The target is a DUF937 domain-containing protein from Streptomyces.

Target sequence: MGDDALRDDVLEELGEDRIQELAGELGTDSEGARQVVAATVSALPADFGERPGGGLMSGVLARISAPVAESVAARTGIPVATVSRALELLLPVIATTLAKRRKG

Starting antibody Fv, numbered sequentially along each chain: VH: QITLKESGPTLVKPTQTLTLTCTFSGFSLSSDSGRRSWIRQPPGKALEWLASIFGRDLKFYNPSLKSRLTVTKDTSKNQVVLTMTNMDPVDTATYYCARYERMTLAYWGQGTLVTVSS VL: DIQMTQSPSSLSTSVGDRVTITCRASQDIRNYLAWYQQKPGKAPKLLIYDASTLFSGVASRFSGSGSGTDFTFTISSLQPEDVATYFCQQYFNYPFTFGQGTKLEIK

Predicted structure:
Amino acid sequence: MGDDALRDDVLEELGEDRIQELAGELGTDSEGARQVVAATVSALPADFGERPGGGLMSGVLARISAPVAESVAARTGIPVATVSRALELLLPVIATTLAKRRKG
Amino acid sequence: QITLKESGPTLVKPTQTLTLTCTFSGFSLSSDSGRRSWIRQPPGKALEWLASIFGRDLKFYNPSLKSRLTVTKDTSKNQVVLTMTNMDPVDTATYYCARYERMTLAYWGQGTLVTVSS
Amino acid sequence: DIQMTQSPSSLSTSVGDRVTITCRASQDIRNYLAWYQQKPGKAPKLLIYDASTLFSGVASRFSGSGSGTDFTFTISSLQPEDVATYFCQQYFNYPFTFGQGTKLEIK
């Protein structure tokens, strides 16, 4: 579903400083962080970010983050807790990115 | 049958750079991503994870050693290479390469003892 | 870092005895725990992963249990070839960390 375009928009929204922060959380470098972003975008449920009502993300993020972390861990070999820490940064950025794309 | 073999110097002087090579052979398909880890064991002490490399070039390092470690993959030779800078006598250990199966270290090489002394 | 603490550090028992070794994690690691056997001068050998799942080709006398922070490794009937050091490893979070080991000997 345009995963490459969403990935690129998420990377742009993060910016280089937060990509470096994500790399530090993952124990890798900026290129490894970019690969994790790609894996995360691919692991999202198809309806992620389609919920009206805006900022009711906390309960949704909690329910989504565990299965997403399991999927990213399986795809990358990264320990699930390491992925979970990275998702705390990454999932809100993806949600913001999706909200911006809907506004144009 | 999957086998891994570590190779490199057995004696290194303090401050020198250690380079170790892990050569993989087995009946894995050519798409083996080189899911390999480097682990060391100082004499009589616990194992310590050093680094892992996955997929095309996804690399992970033990944070306590990250500034000293580089891991690379040479797919043409089916090898993974570990470089560790500024060696010290406390780095004397048996160095293993190992391969993941289901996020655990299922296959290990026989190990190579590296002694760091003047 | 997640610390892994094993007990006991050494154990001497008889062929045919039941052996129990424990591993405690400094924080909840769910079931992301493996057990290894290491004989002198040899590489570690994976026995159990996901706390309780036997790795392929491993004898059924070996078993594991537990979740969260407390884990148990059991040999139901000790055999002479089981003389080794046994250690746990968590793979819940980086860095991977290992228990200090339990040396098992036969009386």

All structures and binding effects here come from computation rather than measurement.

## Step 1: Light-chain position 92

Light-chain Phe92 rests against target Val80 and Ala81, sharing a backbone hydrogen bond with the latter. Does changing phenylalanine 92 to leucine tighten the hold on the target?

Result: Seemingly not; the predicted grip loosens, and the starting design remains the parent sequence. The variant cannot be placed reliably on the target, so contacts offer no explanation.

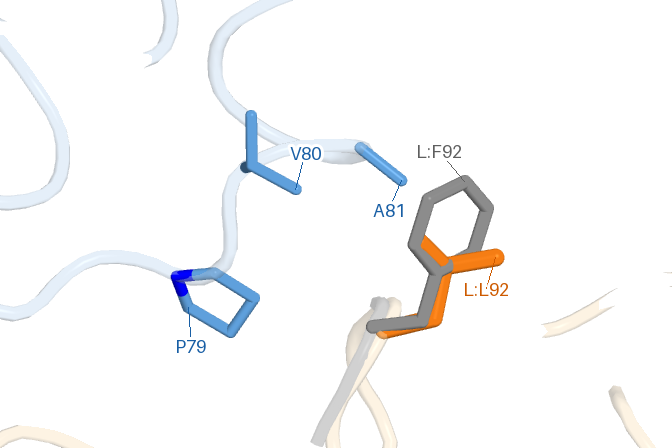
Light-chain phenylalanine 92 (gray) to leucine (orange), with target Pro79, Val80 and Ala81 (blue). Each close-up shows one of several predicted models, with close polar atoms joined by dashes; some don't hold up in repeat predictions, and the text doesn't count them.

## Step 2: Heavy-chain position 54

Heavy-chain Phe54 leans on target Thr76, at a helix end. True or false: changing phenylalanine 54 to tryptophan would outperform the parent sequence.

Result: False, the two roughly tie in predicted binding, and the parent stays. Tryptophan keeps the Thr76 contact and adds a hydrogen bond to its backbone, which may only repay the cost of displacing water.

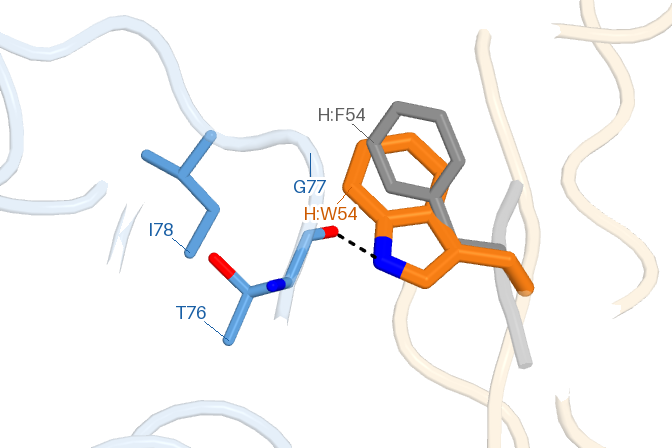
Heavy-chain phenylalanine 54 to tryptophan, beside target Thr76, Gly77 and Ile78.

## Step 3: Light-chain position 96

Light-chain Phe96, in CDR-L3, meets Pro79 in a target loop. Can you change phenylalanine 96 to tryptophan without losing binding?

Result: Yes, binding is predicted to improve, and this variant becomes the parent sequence. Trp96 only grazes target Pro79 here, so direct contacts do not explain the gain.

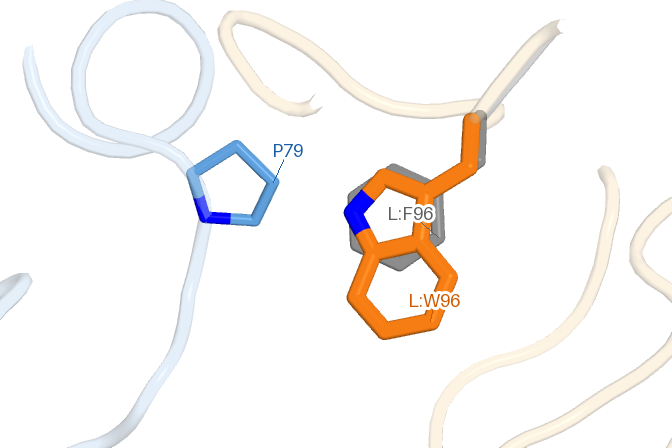
Light-chain phenylalanine 96 to tryptophan, beside target Pro79.

## Step 4: Heavy-chain position 54

Heavy-chain Phe54, in CDR-H2, still lies against target Thr76. What is the expected effect of changing phenylalanine 54 to leucine?

Result: It is expected to enhance binding, and the change is carried forward. Leu54 contacts target Gly77 and Ile78 instead, suggesting that a branched hydrophobic side chain fits this loop better than a flat ring.

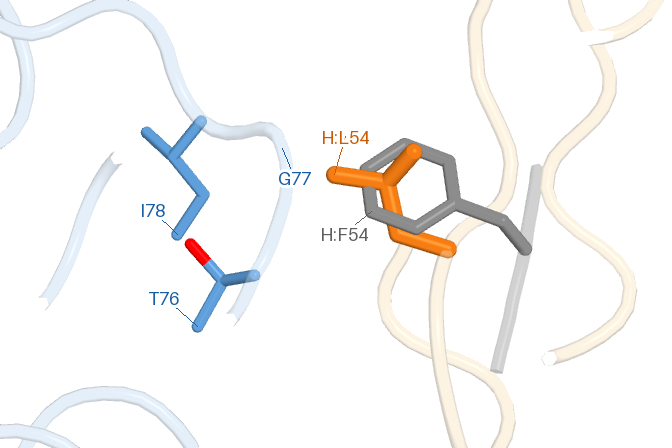
Heavy-chain phenylalanine 54 to leucine, with target Thr76, Gly77 and Ile78.

## Step 5: Heavy-chain position 54

Heavy-chain Leu54 now sits against target Gly77 and Ile78. Does the leucine 54 to threonine variant hold on more tightly?

Result: Seemingly not; its modelled grip loosens sharply, so leucine stays. Threonine merely brushes target Thr76, and heavy-chain Phe60 loses touch with target Leu26. The shorter, more polar side chain probably cannot cover Ile78.

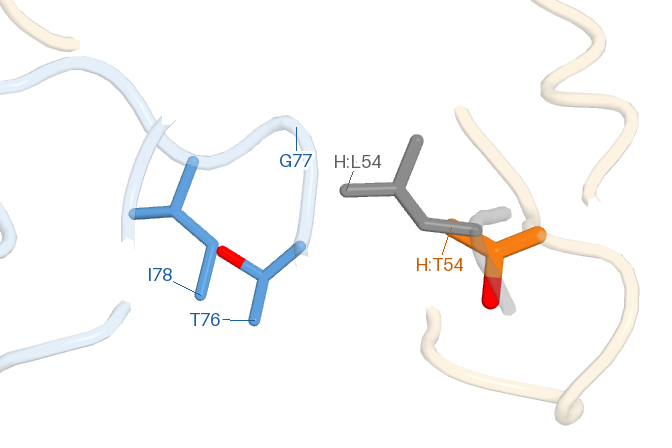
Heavy-chain leucine 54 to threonine, near target Thr76, Gly77 and Ile78.

## Step 6: Light-chain position 93

Light-chain Asn93 touches Ala81 and hydrogen-bonds to Thr82 and Arg85 on a target helix. True or false: changing asparagine 93 to proline would beat the parent sequence.

Result: False, it is predicted to underperform by a wide margin and is dropped. No dependable structure emerges, but proline lacks asparagine's hydrogen-bonding side chain and may also distort CDR-L3.

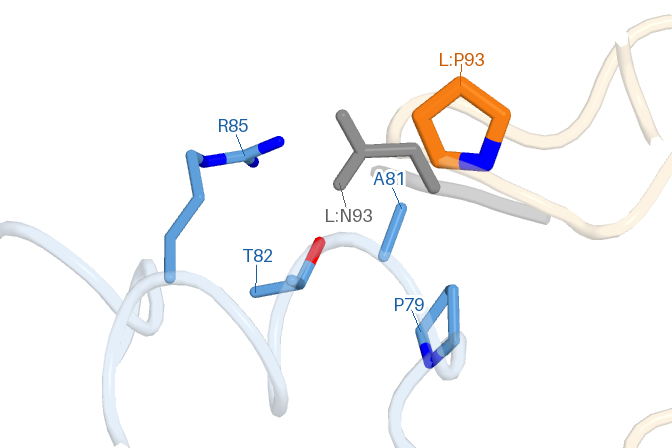
Light-chain asparagine 93 to proline, with target Ala81, Thr82 and Arg85.

## Step 7: Light-chain position 30

Light-chain Arg30, in CDR-L1, forms a salt bridge with target Glu70. Can you order the arginine 30 to tyrosine variant without worrying about binding?

Result: No, predicted binding drops steeply, and arginine stays. The variant's placement is uncertain, though losing the positive charge opposite Glu70 is a plausible cause.

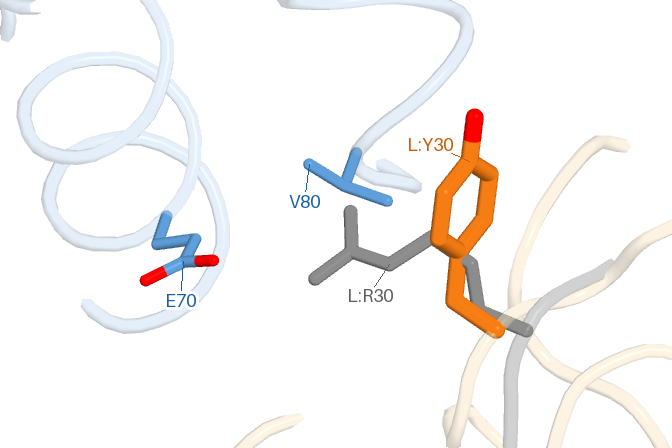
Light-chain arginine 30 to tyrosine, with target Glu70 and Val80.

## Step 8: Light-chain position 94

Light-chain Tyr94 presses on target Pro79 while its backbone hydrogen-bonds to target Thr82. What should you expect from changing tyrosine 94 to phenylalanine?

Result: Binding is expected to strengthen, and Phe94 joins the parent sequence. Both contacts persist, while heavy-chain Arg35 and Tyr100 gain hydrogen bonds to the target backbone at Thr76 and Gly77, respectively. Removing the hydroxyl may let the target loop settle against the heavy chain, although heavy-chain Asp57 also ends up near the like-charged target Glu31.

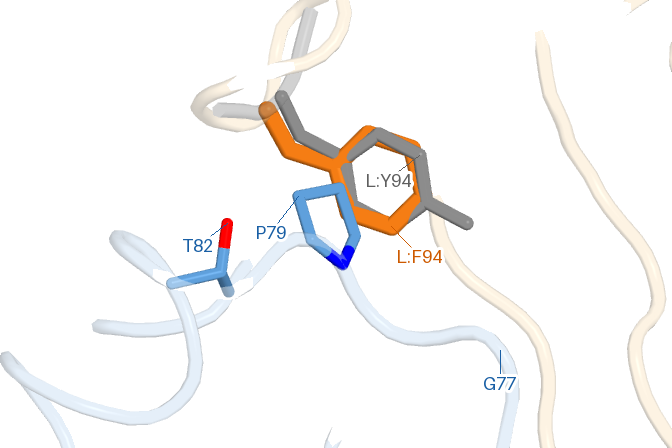
Light-chain tyrosine 94 to phenylalanine, with target Gly77, Pro79 and Thr82.

## Step 9: Heavy-chain position 61

Heavy-chain Tyr61 makes a backbone-to-backbone hydrogen bond with Gly27 in another target loop. Does changing tyrosine 61 to phenylalanine give a firmer hold?

Result: Seemingly not; the computed grip stays similar, and the parent is kept. The bond survives, probably because it does not involve the side chain.

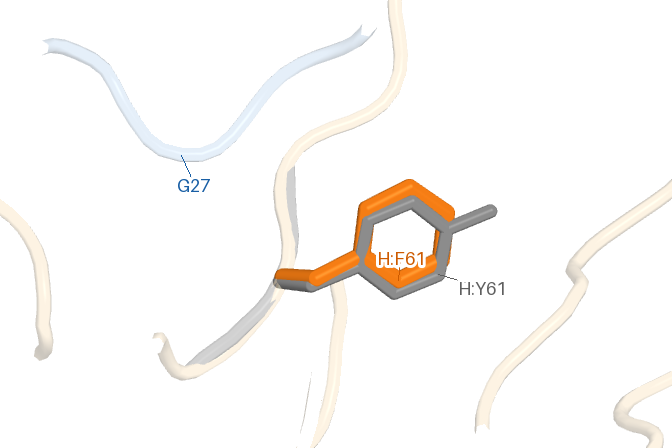
Heavy-chain tyrosine 61 to phenylalanine, beside target Gly27.

## Step 10: Heavy-chain position 57

Heavy-chain Asp57 touches target Glu31, bringing negative charges close together, and shares a backbone hydrogen bond with target Gly32. True or false: changing aspartate 57 to glutamate would outperform the parent sequence.

Result: False, the prediction is about level, so aspartate remains. Glutamate keeps the contact and the bond without the close approach of charges, which suggests that the repulsion costs little.

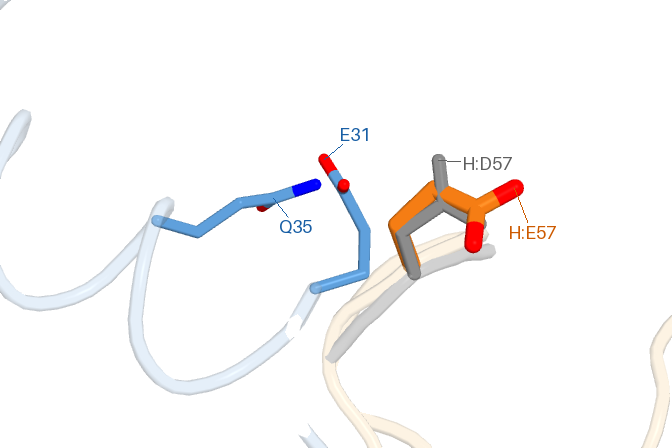
Heavy-chain aspartate 57 to glutamate, with target Glu31 and Gln35.

## Step 11: Heavy-chain position 58

Heavy-chain Leu58 nestles among target Gly32, Gln35, Thr76 and Ile78. Can you change leucine 58 to asparagine without sacrificing binding?

Result: No, binding is predicted to fall greatly, and the change is discarded. Asparagine hydrogen-bonds to the Gly32 backbone and still touches Gln35, but leaves Thr76 and Ile78. A polar amide seems a poor substitute for a hydrophobic group bridging two stretches of the target.

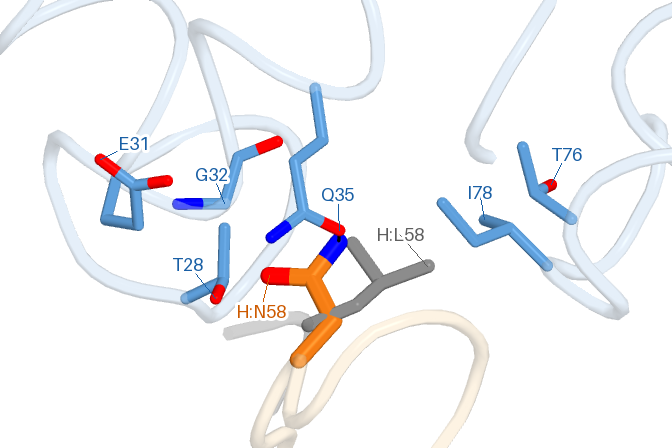
Heavy-chain leucine 58 to asparagine, among target Gly32, Gln35, Thr76 and Ile78.

## Step 12: Light-chain position 94

Light-chain Phe94 covers target Pro79 and bonds through its backbone to target Thr82. What is the expected effect of changing phenylalanine 94 to tryptophan?

Result: It is expected to diminish binding, so phenylalanine stays. Tryptophan touches both residues but loses the hydrogen bond, and heavy-chain Leu54 parts from target Ile78. The larger ring may push the interface into a less favorable arrangement.

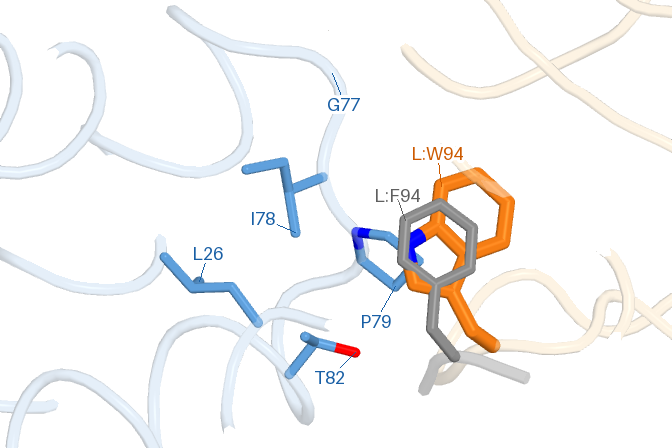
Light-chain phenylalanine 94 to tryptophan, with target Ile78, Pro79 and Thr82.

## Step 13: Heavy-chain position 35

Heavy-chain Arg35, in CDR-H1, hydrogen-bonds to the backbone of target Arg75 and Thr76. Does the arginine 35 to tyrosine variant grip more tightly?

Result: Seemingly not; its predicted hold is far weaker, and the parent stands. Tyrosine bonds to the Thr76 backbone and touches target Gly77, but the Arg75 bond disappears, as does the bond from heavy-chain Tyr100 to Gly77. Arginine's positive charge and multiple donors probably better suit the carbonyls exposed at this helix end.

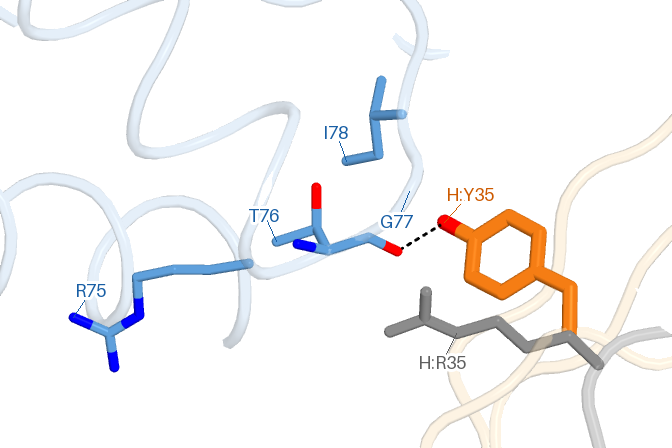
Heavy-chain arginine 35 to tyrosine, with target Arg75, Thr76 and Gly77.

## Step 14: Light-chain position 92

Light-chain Phe92 still contacts target Val80 and Ala81, with a backbone bond to Ala81. True or false: changing phenylalanine 92 to methionine would surpass the parent sequence.

Result: False, the two are predicted to bind about equally, and phenylalanine is retained. Methionine preserves these contacts. Its flexible chain may follow the surface better than the branched leucine of step 1, though that change has a different parent.

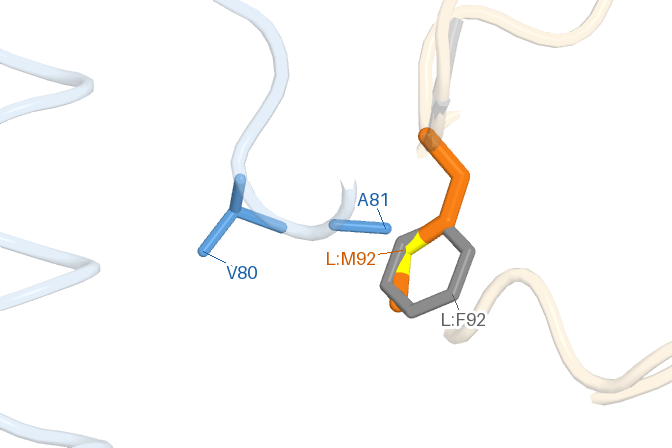
Light-chain phenylalanine 92 to methionine, beside target Val80 and Ala81.

## Step 15: Heavy-chain position 58

Heavy-chain Leu58 spans target Gly32, Gln35, Thr76 and Ile78. Can you order the leucine 58 to serine variant and count on keeping binding?

Result: No, computed binding drops heavily, so leucine remains. Serine makes only a hydrogen bond to Gln35. As with asparagine, a new polar bond apparently cannot replace the lost hydrophobic packing.

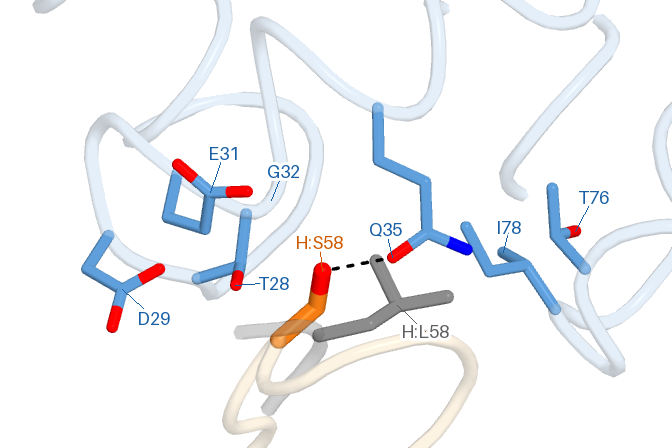
Heavy-chain leucine 58 to serine, among target Gly32, Gln35, Thr76 and Ile78.

## Step 16: Light-chain position 94

Light-chain Phe94 lies on target Pro79, its backbone bonded to target Thr82. How is changing phenylalanine 94 to asparagine expected to affect binding?

Result: It is expected to weaken binding and is not kept. Asparagine retains the bond and touches Thr82 but gives up Pro79. Heavy-chain Phe60 picks up contact with that proline, seemingly too little to make up for the missing ring.

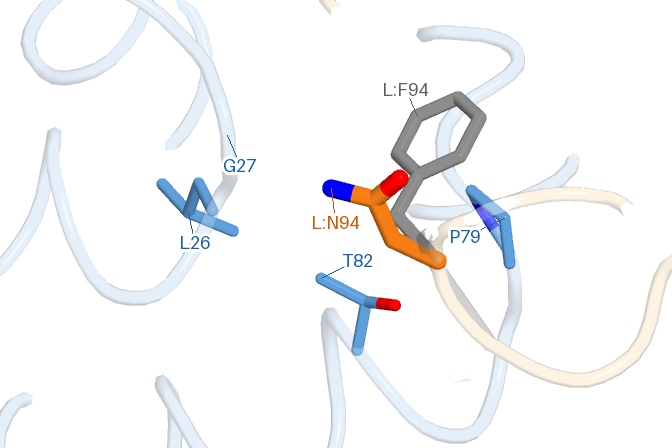
Light-chain phenylalanine 94 to asparagine, with target Pro79 and Thr82.

## Step 17: Heavy-chain position 54

Heavy-chain Leu54 contacts target Gly77 and Ile78. Does changing leucine 54 to serine tighten the hold?

Result: Seemingly not; the modelled grip is much looser, and the parent is unchanged. Serine makes no lasting target contact, and heavy-chain Tyr100 loses its bond to Gly77. Like threonine, it is probably too small and polar for this site.

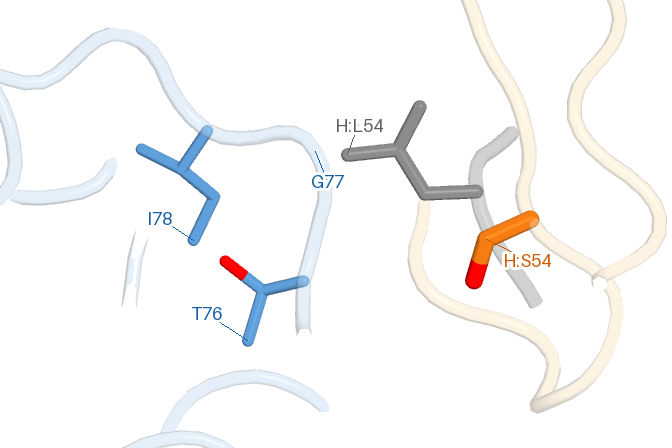
Heavy-chain leucine 54 to serine, near target Thr76, Gly77 and Ile78.

## What the target wants

The best design in the series: VH: QITLKESGPTLVKPTQTLTLTCTFSGFSLSSDSGRRSWIRQPPGKALEWLASILGRDLKFYNPSLKSRLTVTKDTSKNQVVLTMTNMDPVDTATYYCARYERMTLAYWGQGTLVTVSS VL: DIQMTQSPSSLSTSVGDRVTITCRASQDIRNYLAWYQQKPGKAPKLLIYDASTLFSGVASRFSGSGSGTDFTFTISSLQPEDVATYFCQQYFNFPWTFGQGTKLEIK

It carries heavy-chain phenylalanine 54 to leucine, light-chain tyrosine 94 to phenylalanine and light-chain phenylalanine 96 to tryptophan. It is predicted to bind far better than the start, with a confidently modelled interface.

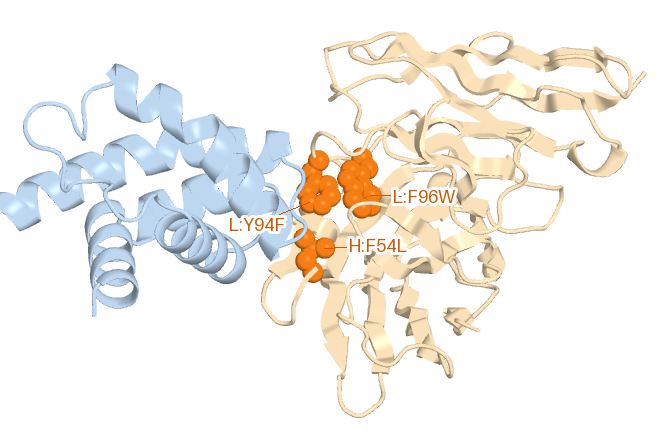
The final complex, with the target pale blue, the binder pale orange and side chains that differ from the start as orange spheres.

The predictions favor well-fitted hydrophobic side chains around the target loop from Gly77 to Pro79. That means leucine at heavy-chain positions 54 and 58, both reaching Ile78, and light-chain Phe94 and Trp96 by Pro79. Light-chain position 92 accepts phenylalanine or methionine against target Val80 and Ala81.

Around this patch, they favor keeping the polar partners: heavy-chain Arg35 for the backbone of target Arg75 and Thr76, light-chain Arg30 for target Glu70, and light-chain Asn93 for target Thr82 and Arg85. Heavy-chain positions 57 and 61 bond through their backbones and tolerate the conservative changes tried.

The predictions argue against small polar residues at heavy-chain 54 and 58, tyrosine in place of either binder arginine, leucine at light-chain 92 and proline at light-chain 93. At light-chain 94, both added bulk and added polarity fare worse than phenylalanine. Above all, they disfavor trading hydrophobic contact with the target loop for an extra hydrogen bond.